# Design review: a minibinder for a Streptomyces yangpuensis ATP-binding protein

The site on this ATP-binding protein from Streptomyces yangpuensis mixes leucines and a tryptophan with acidic side chains and a cluster of arginines, mostly on helices. A binder has to cover nonpolar surface while leaving the nearby charges with either a partner or access to water. Everything said here about structure and binding comes from computational prediction, not measurement.

Target sequence: MPVSRQQRFPQARASVRAARQFAGDALAEWGVSERRDDIRLCVSELAANAVLHGVPEGREFCVRLSLDEGVLWIEVRDSGPGRPVAERVGPEAQRGRGLWLVTTLADEFHIRGEGVGKSARAGFKTLSG

Starting binder, 94 residues: MTPKELRELLKLVGLPSDEELLRMYRKLTGGRPVDDDDDFYRFIEEAVKEVVKELKKKGIDLSDEERKKLKKFLIVKFRLALWEKADEEEDENQ

Predicted complex (target, then binder):
Amino acid sequence: MPVSRQQRFPQARASVRAARQFAGDALAEWGVSERRDDIRLCVSELAANAVLHGVPEGREFCVRLSLDEGVLWIEVRDSGPGRPVAERVGPEAQRGRGLWLVTTLADEFHIRGEGVGKSARAGFKTLSG
Amino acid sequence: MTPKELRELLKLVGLPSDEELLRMYRKLTGGRPVDDDDDFYRFIEEAVKEVVKELKKKGIDLSDEERKKLKKFLIVKFRLALWEKADEEEDENQ
């Protein structure tokens, strides 16, 4: 049965550290030690992206981790305006940005826009295959 | 190759600690906060070359696949160290 944890964070620099710690706590709770550093790093990069290029003042972003059939998913959702920072950004366009690292490290990476929010989703296989 | 095997190989080479790597990186960039992919990747490429060279001195020749895994490992290790060091410096120097 899949498990998940999520938490909301303010649009503030301190939220990046908080999100990274939240992820570490969830991974420890689920006994996920393989790829722990990859996952923690990607949480930091996605959270930083949300803080730097996210919604207007006063909004929050949500970080969700889930473990489903041996795949660890990170989802960072922002309910900002209709133009997420990561839109239109491919590896060739990204400079000094952590989103490129996420596409390099994750086994799957998707950006989706729906309604008033956008989300970035990264998947990590944690079982040997 | 597993992360554990990579850690054992890196112990064999004597890879500098995270603090030492951060010091070397700051020297390379002149101490500036880095948001430049070129500098970061140049540092990583040099680190990979150095590790490969030291392993070769010990009779260990990494395959292309193993070099890719080494590079990925060093990227993660060093980027996390940069995040954690930046957090410490803000807290201590405010």

The binder initially docks mainly through helix 4, with helix 3 reaching target R95 and W100. Each round mutates the reference, meaning the best design so far, and is judged against it. All mutated positions belong to the binder.

## The binder's periphery and helix 4

Round 1 changes D to S at position 36, a loop residue with no stable target contact. Following this mutation, the binder is predicted to bind about as tightly as the reference. The serine makes no lasting contact either. A salt bridge appears between binder K77 and target D37, but the mutation is not kept.

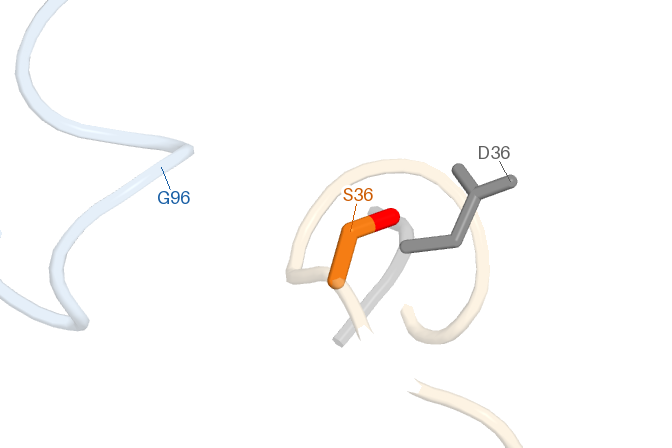
D to S at position 36 near target G96, with the old side chain in gray, the new one in orange and the target's residue in blue. Here and below, any dashes link polar atoms that lie close in one sampled model; the discussion ignores those that don't recur across predictions.

Round 2 changes P to A at position 3, in helix 1, away from the interface. When it is introduced, predicted binding holds steady. The alanine is also out of contact, and the reference stands.

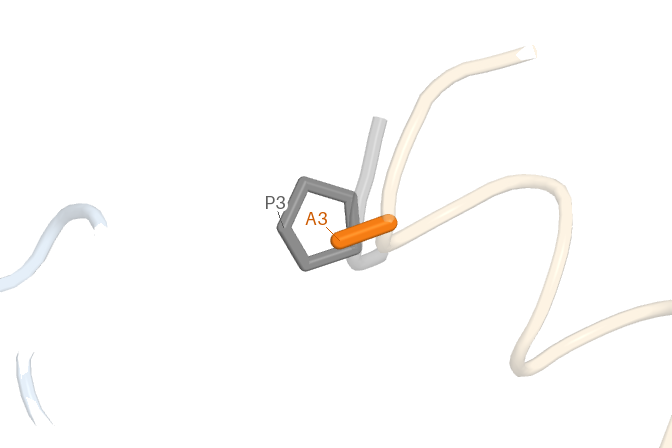
P to A at position 3, with no target residue near enough to draw.

Round 3 combines R to I at position 79 with E to R at position 90, both in helix 4. Binder R79 lies against target L41 and L101 and pairs with E45, while binder E90 pairs with target R13. The combination is likely a major setback, and no reliable bound arrangement emerges. Isoleucine cannot form the salt bridge to E45, and arginine would face a like charge at R13, so either mutation could be responsible.

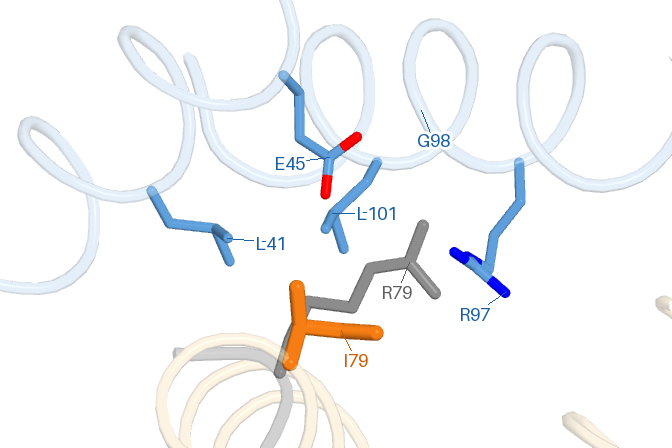
R to I at position 79, with target L41, E45 and L101.

Round 4 changes P to G at position 16, in a loop that does not engage the target. The computed binding call is improved, and this design becomes the reference. The glycine stays out of contact, while binder K77 gains a salt bridge to target D37. That bridge brings no benefit in round 1, so the contacts alone do not explain the gain.

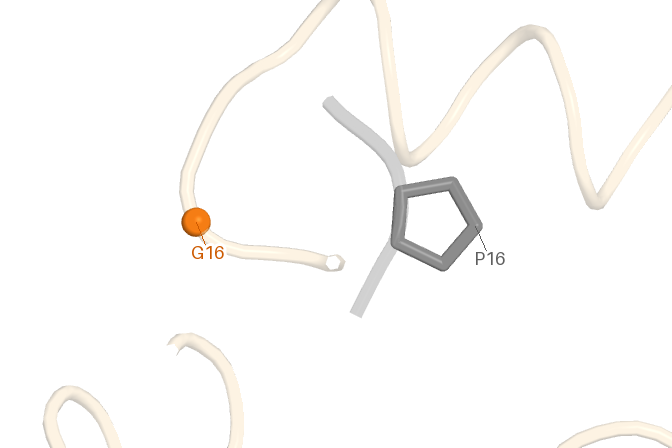
P to G at position 16, with the old binder laid onto the new pose and no target residue in range.

## Around the target's L41 helix

Round 5 makes Y to V at position 41, in helix 3, and V to R at position 76, in helix 4. The tyrosine rests on target W100, and the valine at 76 against target D37, L41 and L105. Calculations indicate that the pair disfavors complex formation. Binder V41 still touches W100, but R76 trades the valine's contacts for a salt bridge to target D38, and binder K77 loses its bridge. Lost nonpolar packing is a plausible cause, though neither mutation is tested alone.

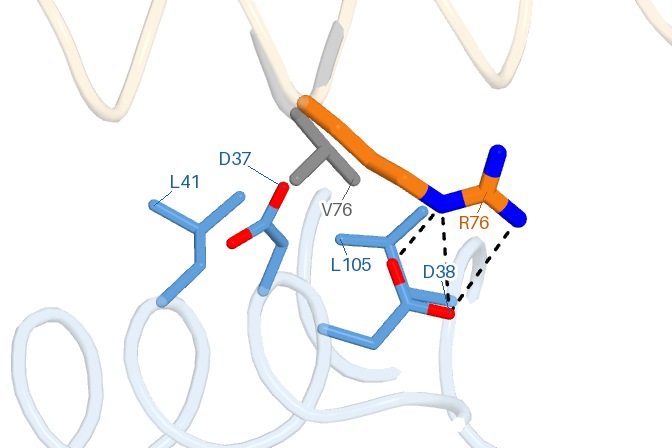
V to R at position 76, with target D37, D38, L41 and L105.

Round 6 changes only V to K at position 76, replacing the same valine beside target D37, L41 and L105. Following this mutation, the binder is expected to bind far less tightly. The lysine pairs with target D38 and still reaches L105, but neither it nor binder L80 now packs against target L41, and the K77 bridge disappears. A new ion pair apparently cannot repay the disruption of this snug patch.

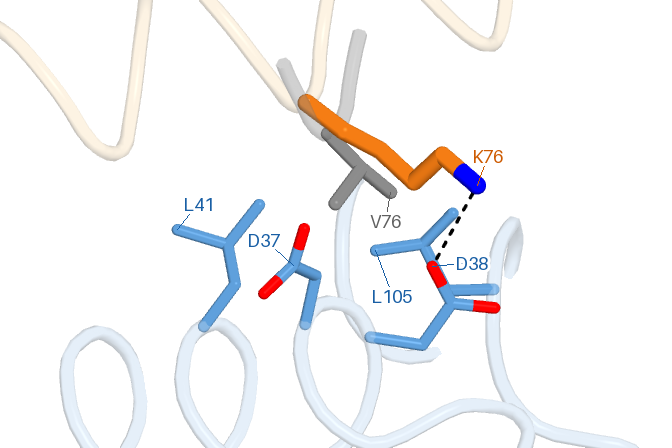
V to K at position 76, with target D37, D38, L41 and L105.

Round 7 changes L to I at position 80, one helical turn along, where the leucine sits against target D37 and L41. With isoleucine introduced, predicted binding declines sharply, and the binder has no dependable placement. The two side chains are equal in size, which suggests a problem of shape: isoleucine branches closer to the backbone and is less favorable in a helix.

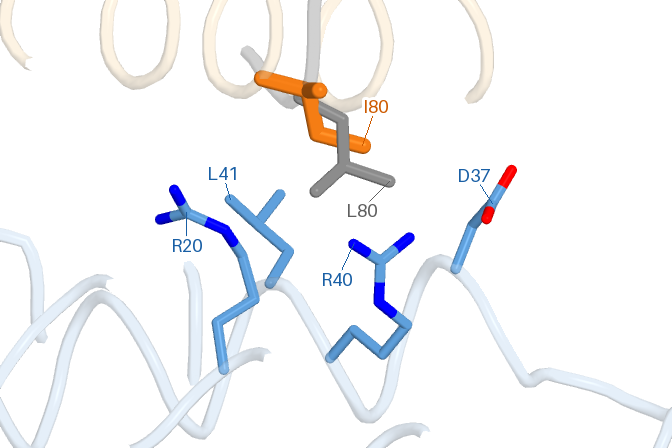
L to I at position 80, with target R20, D37, R40 and L41.

Round 8 makes K to A at position 77 and L to A at position 80. The lysine bridges to target D37, and the leucine covers target D37 and L41. Together the mutations are likely a large setback. Binder A77 has no lasting contact and A80 only grazes L41. Both seem too short to reach their partners, though their effects cannot be separated.

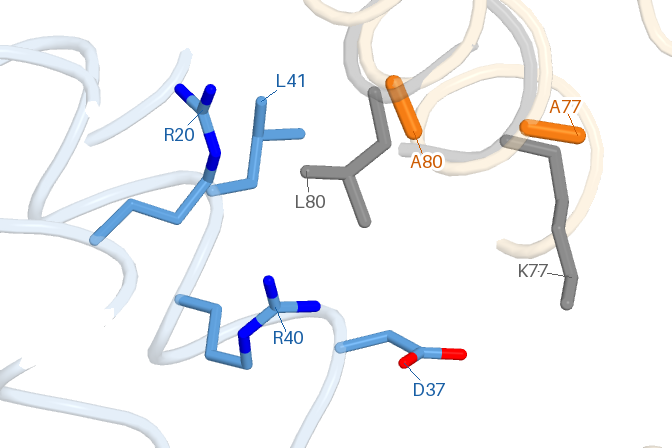
L to A at position 80 and K to A at position 77, with target R20, D37, R40 and L41.

Round 9 changes W to K at position 83, in helix 4. The tryptophan lies over target V16, S44 and A48 and hydrogen-bonds to E45. The predicted binding call is weakened. The lysine forms a salt bridge with E45 and touches target L41, but a thin, charged chain probably cannot replace the ring's broad coverage. The round 4 design remains the reference.

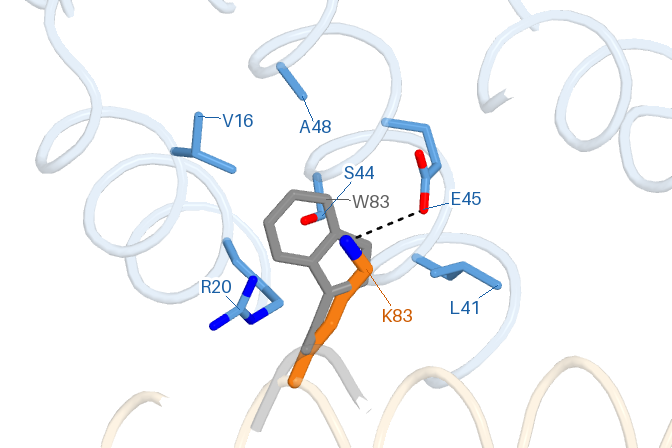
W to K at position 83, with target V16, L41, S44, E45 and A48.

## The target's W100 patch and outlying binder positions

Round 10 makes K to R at position 72 and E to G at position 90, both in helix 4. Binder K72 only brushes target T104 and L105, and E90 has no stable contact in this reference. Calculations indicate that the pair is neutral toward complex formation, and it is not kept. The arginine is just as marginal and the glycine holds no contact, so little seems to be at stake.

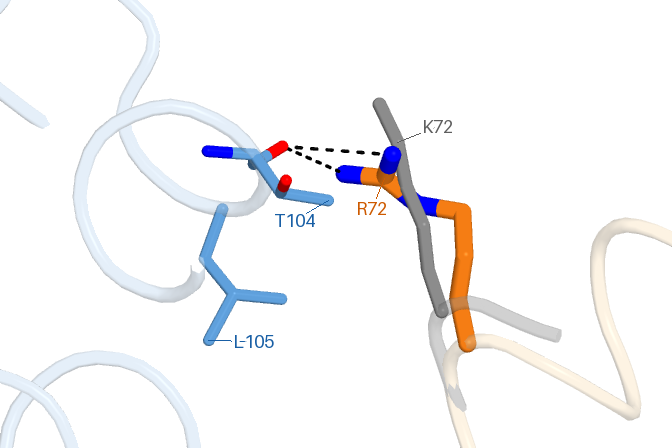
K to R at position 72, with target T104 and L105.

Round 11 combines P to A at position 3 with I to M at position 75. The proline is off the interface, while the isoleucine, in helix 4, skims target L41, W100 and L101. Following these mutations, the binder is predicted to bind more tightly, and both enter the reference. Binder M75 settles against target W100, L101 and T104, and binder F40 gains contact with W100. Since the alanine alone is neutral in round 2, methionine's longer, flexible chain is the likelier source of the gain.

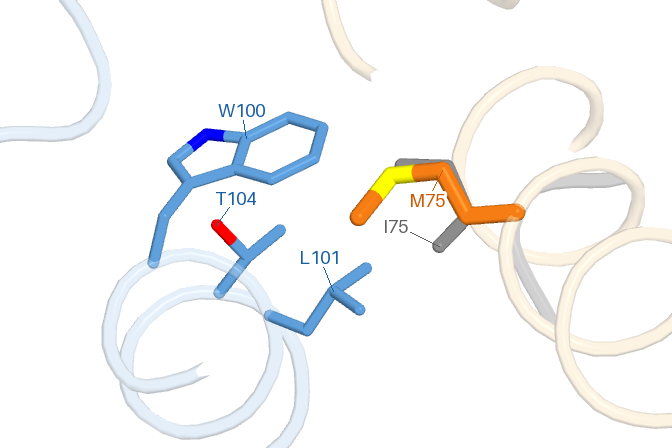
I to M at position 75, with target W100, L101 and T104.

Round 12 changes V to I at position 52, a helix 3 residue outside the interface. When it is introduced, modelled binding holds steady. The extra carbon creates no target contact, and the valine stays.

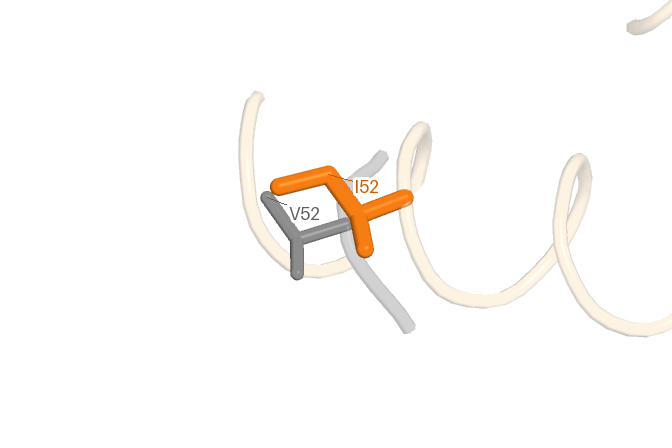
V to I at position 52, with no target residue close enough to show.

Round 13 changes D to S at position 37, in helix 3. This binder aspartate hydrogen-bonds to the backbone of target G98 and leans on W100. The mutation is likely a wash and is not adopted. Serine keeps the W100 contact without the hydrogen bond, binder Y41 gains a hydrogen bond to target T104, and binder F40 leaves target L101. These shifts may cancel out.

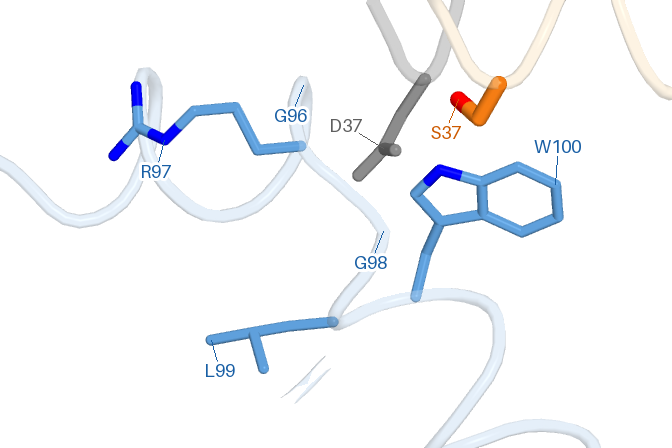
D to S at position 37, with target G96, R97, G98, L99 and W100.

Round 14 makes F to W at position 40 and Y to R at position 41. Both helix 3 residues touch target W100, and the phenylalanine also reaches L101. The computed binding call is unchanged, so the reference stands. The replacements keep the same partners, suggesting that this edge accepts varied side chains.

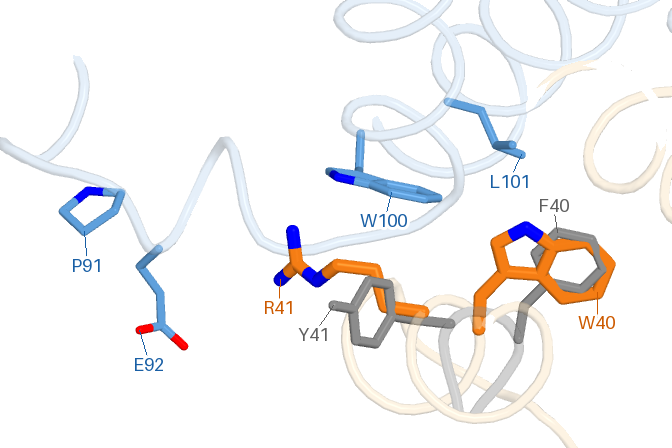
F to W at position 40 and Y to R at position 41, with target P91, E92, W100 and L101.

## From W100 across to the target's arginines

Round 15 makes M to Q at position 75 and D to E at position 91. The methionine contacts target W100, L101 and T104, and the aspartate, near the end of helix 4, pairs with target R17. Calculations indicate no real effect on complex formation, and neither mutation is kept. Binder Q75 still reaches W100 and L101, while E91 both pairs with and lies along R17. Binder D37 gains a hydrogen bond to W100, as binder F40 leaves L101 and Y41 leaves W100. Reach may matter more than strict hydrophobicity at position 75, unless the glutamate masks a loss.

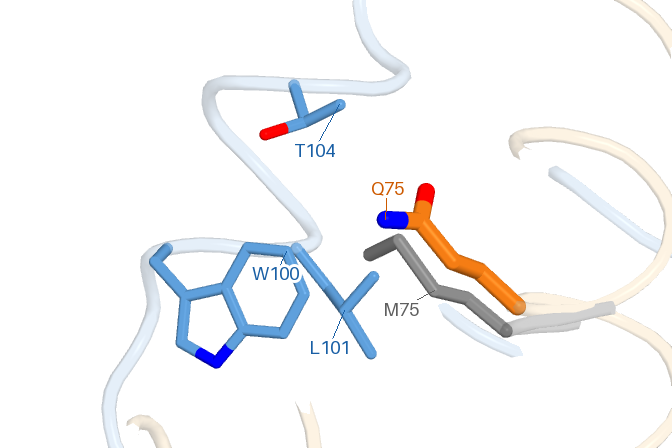
M to Q at position 75, with target W100, L101 and T104.

Round 16 makes Y to V at position 41 and D to E at position 87. The tyrosine touches target W100, and the aspartate, in helix 4, rests on target R17 and pairs with R20. Following these mutations, tighter binding is predicted, and both are carried forward. The new residues keep the same partners, while binder F40 loses contact with target L101. Glutamate's extra length may ease the salt bridge geometry, but the contacts do not explain the gain and neither mutation can be credited alone.

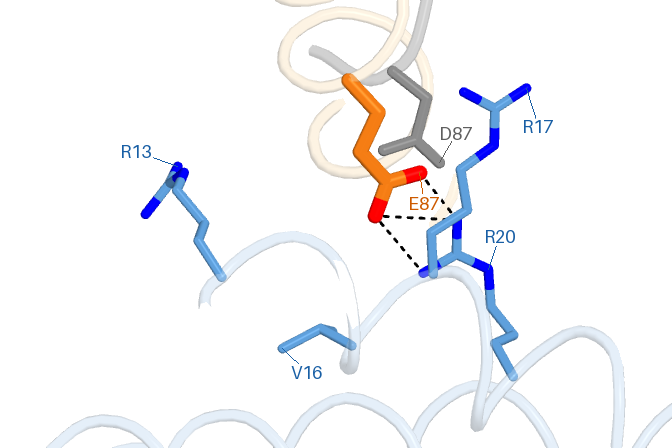
D to E at position 87, with target R13, V16, R17 and R20.

Round 17 changes L to Y at position 80, where the leucine packs against target D37 and L41. With tyrosine introduced, predicted binding declines steeply, and the leucine stays. The tyrosine touches both residues and hydrogen-bonds to their backbone, and binder M75 gains contact with target T104. However, binder V76 loses target D37 and D38, and the K77 bridge breaks. The larger ring probably forces its neighbors off the target helix.

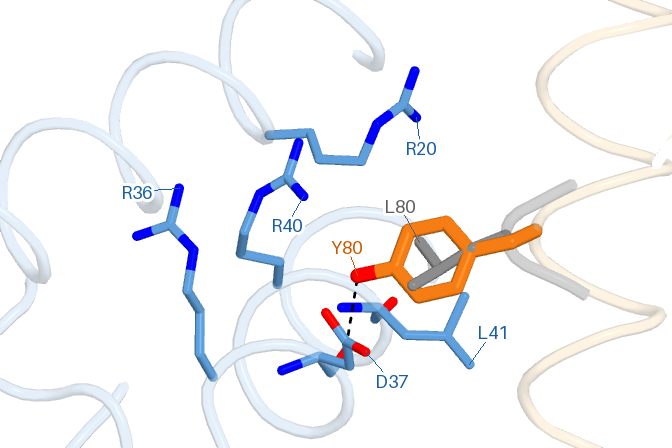
L to Y at position 80, with target R20, R36, D37, R40 and L41.

## The interface as a whole

The best design is the one from round 16, which is predicted to be far better than the start. It carries P to A at position 3, P to G at position 16, Y to V at position 41, I to M at position 75 and D to E at position 87.

Final binder: MTAKELRELLKLVGLGSDEELLRMYRKLTGGRPVDDDDDFVRFIEEAVKEVVKELKKKGIDLSDEERKKLKKFLMVKFRLALWEKAEEEEDENQ

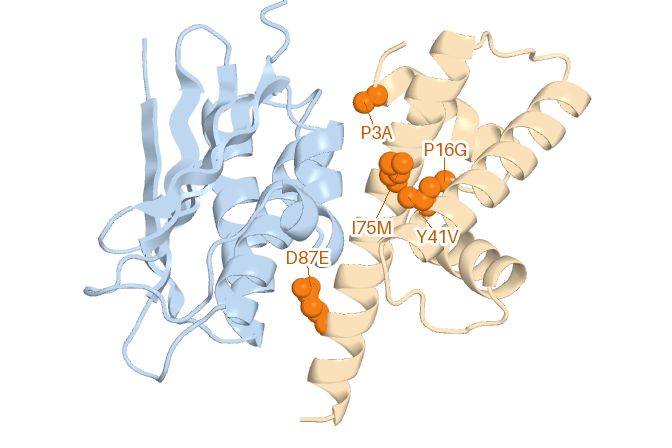
The final complex, with the target in pale blue, the binder in pale orange and the side chains that differ from the start as orange spheres.

The predictions favor a binder helix with a closely fitted nonpolar center: valine at 76 and leucine at 80 over target L41, tryptophan at 83 over target V16, S44 and A48, and a long, unbranched side chain at 75 reaching target W100 and L101. Complementary charges surround this center, with binder K77 and R79 facing target D37 and E45, and binder E84, E87, E90 and D91 facing target R40, R20, R13 and R17, respectively. None of these charges is tested alone, and the one at position 90 appears dispensable.

The models tolerate variety where helix 3 meets target W100. They disfavor long positive side chains at 76, lysine at 83 and every design that replaces the leucine at 80, even when a new salt bridge or hydrogen bond is on offer.